# A nanobody against a bacterial glyoxalase

Let's begin with the surface our nanobody covers on its target, a bacterial glyoxalase: a patch of beta strands, a short loop, and the stretch at the end of the chain.

Here is the target: MGQLHHGFNYIELPSTNNAAMKQFYGAAFGWTFEDWGPTYVAIHVAGVDGGFDQESDRKPSDQGSLVILYSDDLLASEASIRSAGAEVSMPAYDFPGGRRFHFKDPSGNELAVWSAKPVMEAEG

And here is the starting nanobody: QVQLVESGGGLVQAGGSLRLSCAASGYTSSINSMGWYRQAPGKERELVAGIVLSDGRRYYADSVKGRFTISRDNAKNTVYLQMNSLKPEDTAVYYCAAFVGVSAAYEYWGQGTQVTVSS

Predicted starting complex, target first:
């Protein structure tokens, strides 16, 4: 993935426990990781890279910026999150043209997942 | 920043028709989709019909296909739900909702309008 001038490029999530974060996001979404010392984990996924920062001055939050992941199969993603041990903070709901749910990661950050593939089939 | 006002609910005999209207006002240029939801007593709110405003795709719950039609006013952010061949099981509070952004970043809800279908 190339760099876009002034584009979204990197997302840092504050973390209370990097081992738990790697276990959760790896199990739920297949993310891969590289340790940069004992307190920082680099996240390697297709698209936008990121990090877990266990020494961050920022606190995990359900009231900050909302990172939203995309899914081709929203119900499967919701099931994976539950199996990985996270609480679904807003269960999947339908809207015209899509579905969306919210969850809290092991550190308390709230994220969402959405899909353009709703349960209802479009007519026409 | 978006206000929704529903109208058109009421009491009707089974087999009858009603037309619900939902007028959106305020910052409406960012609305990506609008829909009608309903909630019967003791049940969860369910999406009944929806329309994606950018391309006109329409969605219907299986329970209302062939009986209900969602449409929009091309000149205004107003959507309608034409409800034909009404059944007692269609009795519910009907809510209009509007969603900002393709991922439904914001959702706005009307106050609801009661539809009661007597047998």
């Amino acid at each position: 993935m190339g760099q876009l001038h002034h584009g979204f490029n990197y997302i840092e999530l504050p973390s209370t426990n990097n081992a738990a974060m790697k276990q959760f996001y790896g199990a739920a979404f297949g993310w891969t990781f590289e340790d940069w010392g004992p307190t920082y984990v680099a996240i390697h996924v297709a698209g936008v890279d990121g990090g877990f920062d266990q020494e961050s001055d920022r606190k995990p939050s359900d009231q900050g910026s909302l990172v939203i992941l995309y899914s081709d199969d929203l119900l499967a993603s919701e099931a994976s999150i539950r199996s990985a041990g996270a609480e679904v903070s807003m269960p999947a709901y339908d809207f015209p043209g899509g579905r969306r749910f919210h969850f809290k990661d092991p550190s308390g950050n709230e994220l969402a997942v959405w899909s353009a593939k709703p349960v209802m089939e479009a007519e026409g | 920043q978006v206000q929704l006002v529903e109208s058109g609910g009421g009491l009707v005999q089974a087999g009858g028709s009603l037309r619900l209207s939902c007028a959106a006002s305020g910052y409406t240029s960012s609305i990506n989709s609008m829909g009608w939801y309903r909630q019967a007593p003791g049940k969860e709110r369910e999406l009944v019909a929806g329309i994606v405003l950018s391309d006109g795709r329409r969605y219907y719950a299986d329970s209302v296909k062939g009986r209900f039609t969602i449409s929009r006013d091309n000149a205004k952010n107003t959507v309608y739900l034409q409800m034909n061949s009404l059944k007692p099981e269609d009795t519910a509070v009907y809510y209009c909702a509007a969603f900002v952004g393709v991922s439904a970043a914001y959702e706005y809800w009307g106050q609801g309008t009661q539809v009661t279908v007597s047998s």

The target's strands contribute I68, Y93, D94, F95, R100 and W114, while its loops supply P96, G97 and P118 through E123. Numbering is sequential along each chain, with no antibody scheme. Every structure and binding effect you will meet comes from computation, not experiment.

## 1. G50→Y/Y59→K/A104→L/A105→S

We first change the binder at two positions in CDR2 and two in CDR3. The starting design has no reliable placement on the target, so we cannot say what the old residues touch.

My guess, from the predictions, is that this set weakens binding. The placement remains uncertain, no single mutation can be blamed, and we keep the starting design.

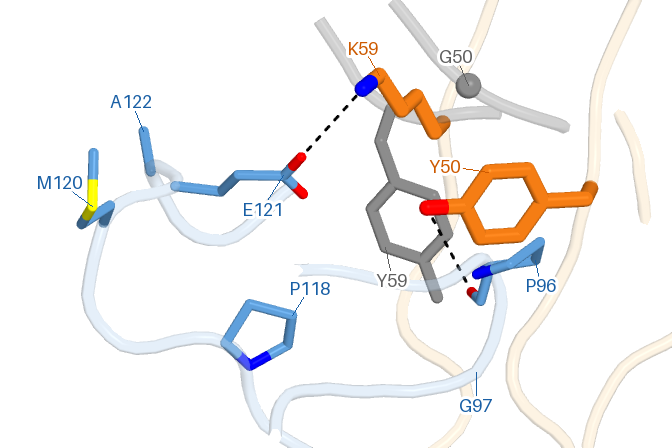
Y59→K and G50→Y near target P96, G97, P118 and M120 to A122, with old side chains gray, new ones orange and target residues blue. These views use one predicted model apiece and draw its polar contacts as dashes; only those that persist from model to model count as bonds in the text.

## 2. G50→N

Now the binder's G50 changes alone, to a small polar amide. Its original contacts are unknown.

The predicted affinity is compromised. The complex is still poorly defined, so contacts offer no explanation, and G50 stays.

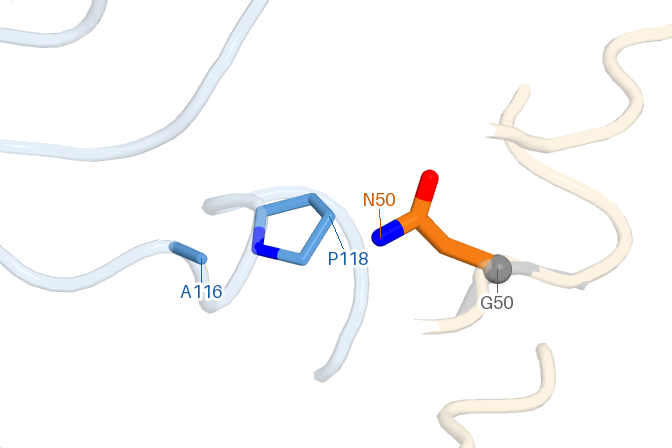
G50→N near target A116 and P118, with the old binder laid onto the new pose.

## 3. G50→F

At the same CDR2 position, we try a large hydrophobic ring.

With G50→F, the modelled complex forms less readily. Again no dependable pose emerges, and we drop the mutation.

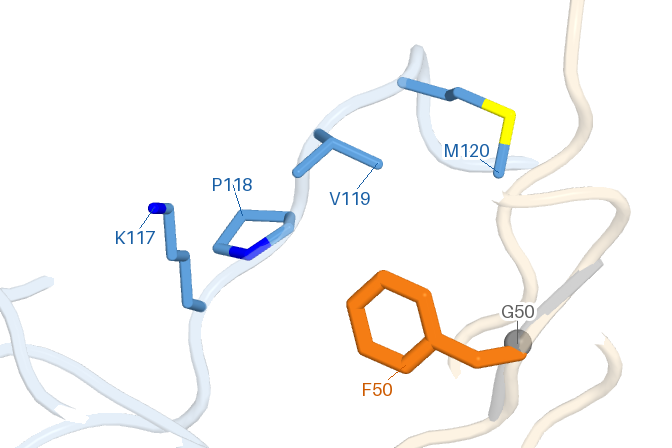
G50→F near target K117 to M120, with the old binder superimposed on the new pose.

## 4. G35→R

We move to a glycine at the end of the binder's CDR1, whose partners are also unknown, and give it a long, positive side chain.

I expect G35→R to weaken binding. We have no trustworthy contacts to tell us why, and the glycine remains.

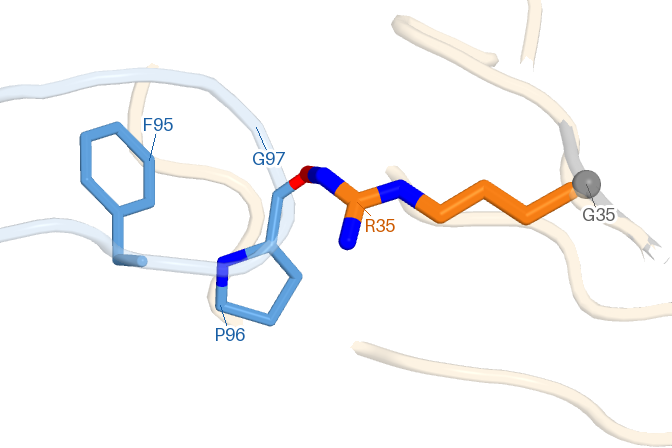
G35→R near target F95, P96 and G97, with the old binder laid onto the new pose.

## 5. G50→D

Back in the binder's CDR2, G50 takes a negative charge.

Predicted affinity falls, and the placement stays unresolved. Aromatic, polar and acidic replacements have all fared worse, so perhaps this position has little room for a side chain. We keep G50.

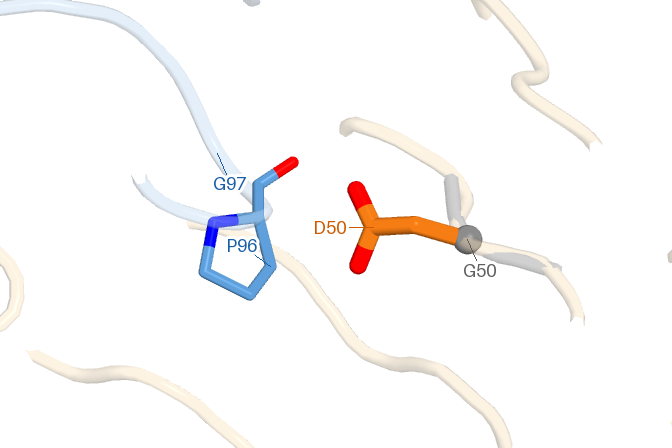
G50→D near target P96 and G97, with the old binder overlaid on the new pose.

## 6. M34→L/G35→D

Here a conservative hydrophobic swap accompanies a new acid in the binder's CDR1. Neither old residue has known contacts.

The complex is predicted to form less readily, still without a settled pose, so we discard both. Position 35 may prefer to stay small, though M34→L could share the blame.

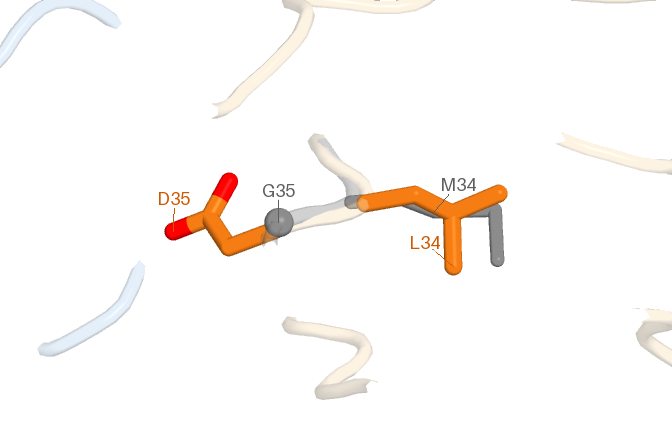
G35→D and M34→L, with the old binder laid onto the new pose and no target residue close enough to draw.

## 7. F99→Y

This mutation adds a hydroxyl to a ring in the binder's CDR3. We are still working from the unplaced starting design.

My reading of the prediction is that binding is about unchanged. We do now see contacts: Y99 rests against the target's F95 and P96, natural partners for an aromatic ring. With no clear gain, however, F99 stays.

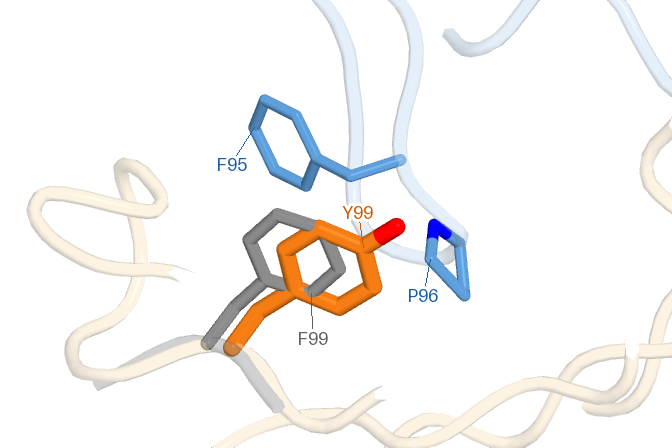
F99→Y beside target F95 and P96.

## 8. S103→T

Further along CDR3, the binder's S103, whose contacts we cannot yet assign, gains a methyl group.

The predicted affinity is improved. T103 hydrogen-bonds to the target's R100 through both backbone and side chain, and packs against the target's W114. Threonine keeps a hydroxyl for the arginine, and I suspect its branch steadies the loop and fits better against the tryptophan. This becomes the best design so far.

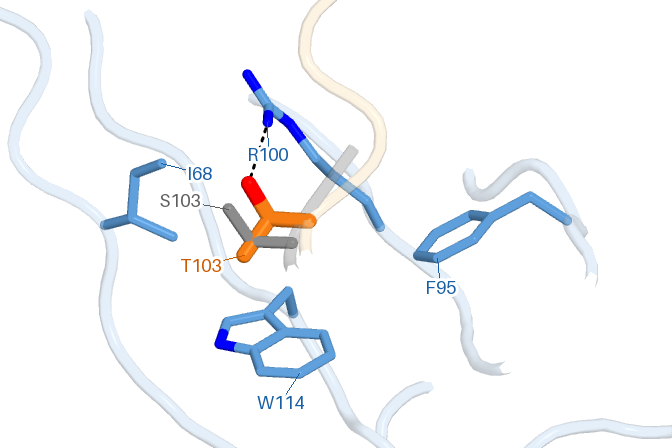
S103→T among target I68, F95, R100 and W114.

## 9. S33→Q/Y59→F/F99→Y/T103→S

The binder's S33 lies against the target's P96, and its F99 against F95 and P96. Its Y59 spans P96, P118 and M120 to A122, while T103 holds R100 and W114.

With these mutations, the modelled complex forms less readily. Q33 adds contact with F95 and a hydrogen bond to the target's G97 backbone, and the other three keep their partners, but the binder's V52 loses P96. The larger glutamine may displace it, or losing threonine may matter; we cannot separate these. Notice that a new hydrogen bond guarantees nothing. We carry none of this forward.

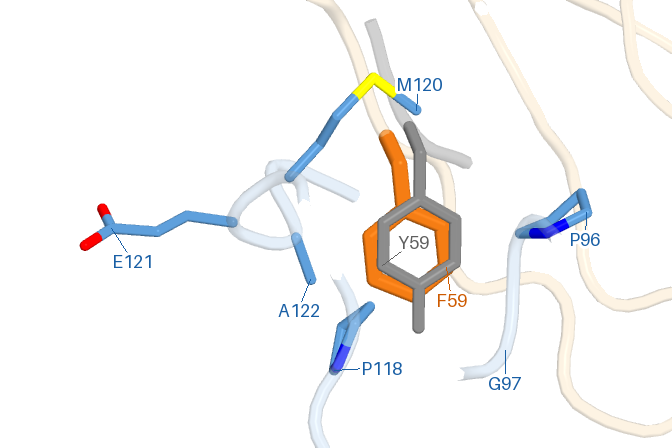
Y59→F beside target P96, G97, P118 and M120 to A122.

## 10. I51→H

In the binder's CDR2, I51 only grazes the target's P96. We replace it with a more polar ring.

I expect binding to stay much the same. H51 is just as marginal a contact, which probably explains the indifference. We retain I51.

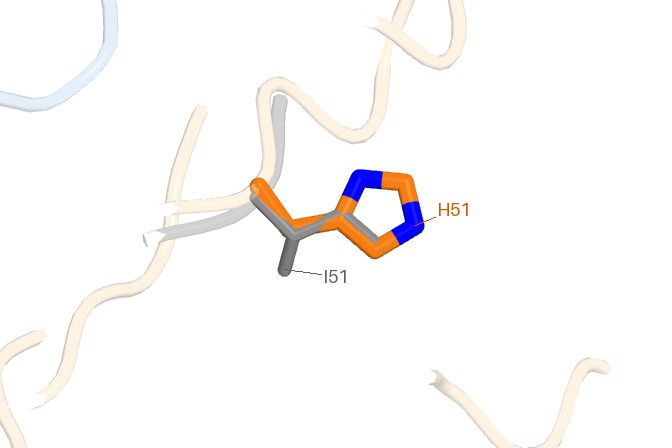
I51→H, with no target residue near enough to show.

## 11. S33→A

Now we remove the hydroxyl from the binder's S33, which sits against the target's P96.

Predicted affinity is essentially unaltered. A33 still meets the proline, suggesting that the hydroxyl is dispensable. The binder's framework K65 also gains packing and a salt bridge with the target's E123, without evident benefit. S33 stays.

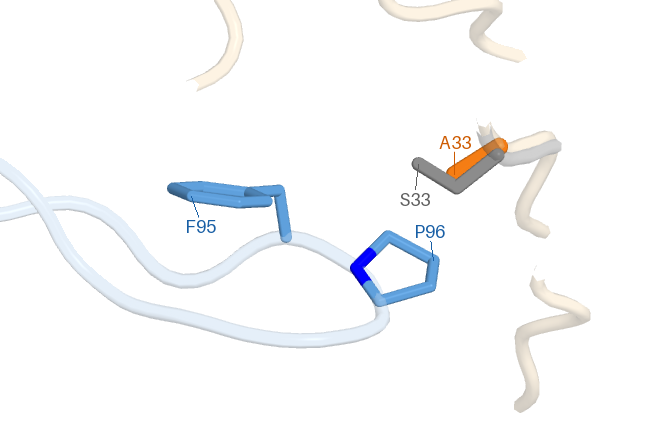
S33→A beside target F95 and P96.

## 12. M34→I

Next door, the binder's M34 just brushes the target's P96. We exchange this flexible side chain for a branched one.

Upon M34→I, the complex is predicted to form more readily. I34 makes the same faint contact, so the interface does not explain the gain; it might brace CDR1 from within. We add it to the best design so far.

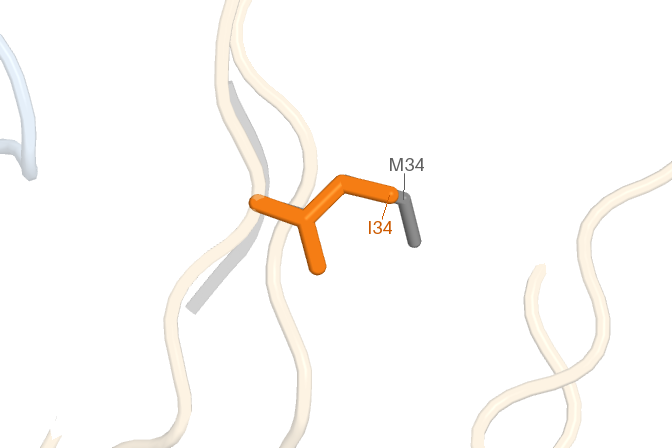
M34→I, with no target residue close enough to draw.

## 13. I51→H/L53→F/R58→G/Y106→K

In the binder's CDR2, I51 skims the target's P96, and R58 hydrogen-bonds to the target's E123, backbone to backbone. Neither L53 nor CDR3's Y106 has a lasting partner.

My guess from the modelling is that this combination strengthens binding. G58 keeps the backbone bond, which needs no side chain, H51 stays peripheral, and F53 and K106 make no steady contact. The binder's Y60 gains a backbone bond with the target's E121, although its Y59 leaves P96 and its D62 comes near the like charge of E121.

Perhaps the target's tail now lies better along the binder's strand. I51→H did little alone earlier, but we cannot assign the credit. All four join the best design so far.

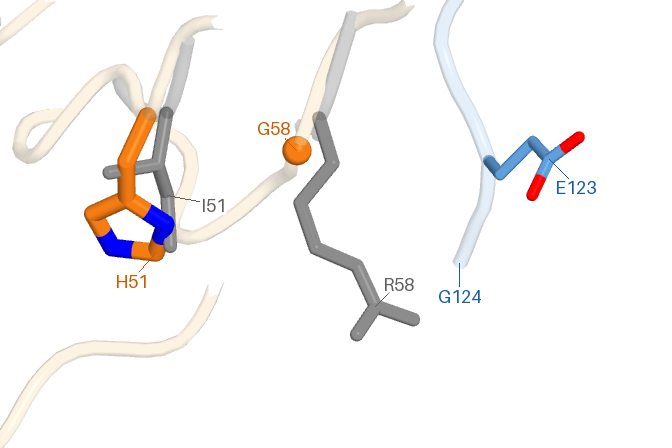
R58→G and I51→H, with target E123 and G124.

## 14. R57→I/Y59→K/A104→V/A105→T

The binder's R57 touches the target's A122, and its Y59 covers P118 and M120 to A122. In CDR3, A104 packs against F95 and bonds through its backbone to Y93, while A105 lightly meets R100.

Predicted affinity is severely compromised. I57 keeps A122, but K59 loses P118. V104 stays on F95 while its backbone bond switches from Y93 to R100, and T105 has no stable partner. The target's E123 trades its bond with the binder's G58 for one with G66.

Both parts of the interface shift, plausibly because lysine cannot replace a flat ring and valine crowds a tight spot. No mutation is isolated, and we reject the set.

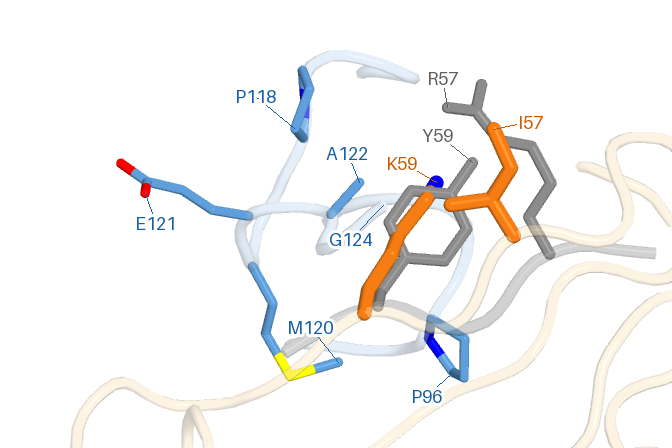
Y59→K and R57→I near target P96, P118, M120 to A122 and G124.

## 15. H51→R/E107→S

Both binder residues lie at the fringe: H51 grazes the target's P96, and E107, in CDR3, grazes Y93.

With this pair, the modelled complex forms more readily. R51 remains marginal and S107 has no persistent contact, so direct interactions do not account for it. Both make the binder more positive, which might suit the target's acidic D94, E121 and E123. We keep both in the best design so far.

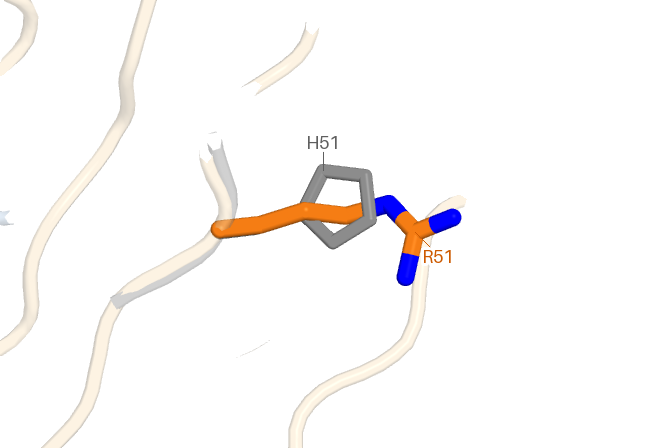
H51→R, with no target residue within drawing range.

## 16. R51→I/G58→R/T103→S/S107→E

Here four binder positions return to their starting residues. R51 skims the target's P96, G58 bonds to the E123 backbone, T103 engages R100 and W114, and S107 has no regular partner.

I expect this to weaken binding greatly. Positions 51, 58 and 107 show the same contacts as before. S103 keeps W114 and its backbone bond to R100, but loses the side-chain bond. The binder's Y60 and A104 also lose their bonds to E121 and Y93, while its Y59 picks up G97.

The whole interface seems to loosen. That fits a role for threonine at 103, though the other reversions may contribute. We discard them all.

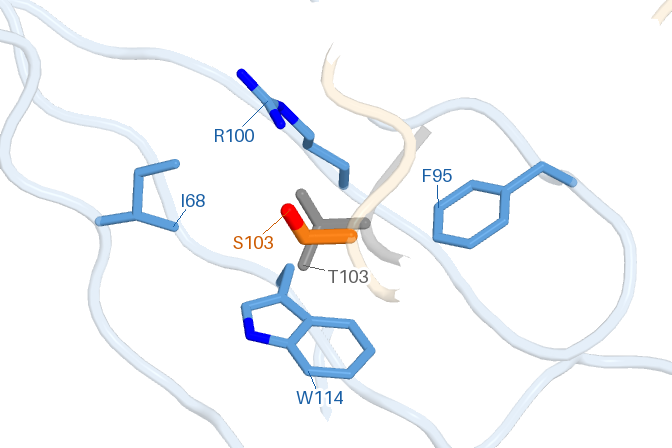
T103→S among target I68, F95, R100 and W114.

## What this target wants

The best design overall comes from trial 15: QVQLVESGGGLVQAGGSLRLSCAASGYTSSINSIGWYRQAPGKERELVAGRVFSDGRGYYADSVKGRFTISRDNAKNTVYLQMNSLKPEDTAVYYCAAFVGVTAAKSYWGQGTQVTVSS

It carries M34→I/I51→R/L53→F/R58→G/S103→T/Y106→K/E107→S. Its predicted binding is far better than at the start, and its modelled interface is confident.

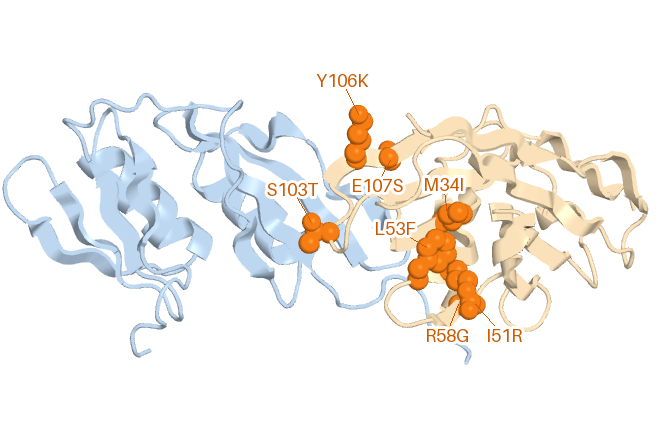
The whole final complex, with the target pale blue, the binder pale orange and side chains that differ from the start as orange spheres.

So what do the predictions favor? On the strands, they favor threonine at binder position 103, bonding to the target's R100 and joining the binder's V102 against W114. Beside it, a small A104 fits against F95 and offers its backbone to Y93.

Around the target's F95 and P96, they favor mostly nonpolar packing from the binder: an aromatic at 99, a small residue at 33, V52 and framework L47. The binder's Y37 adds a hydrogen bond to the target's D94 backbone.

Along the target's tail, the favored binder keeps a tyrosine at 59 across P118 and M120 to A122, backbone bonds from G58 to E123 and Y60 to E121, A61 against M120, and a positive K65 paired with E121. Away from close contact, the predictions favor I34 and, as a pair, R51 and S107.

Finally, they argue against replacing the binder's G35 or G50 with the larger residues tried, and against serine at 103. Lysine at 59 and bulkier residues at 104 also look risky, though we see those only in combination.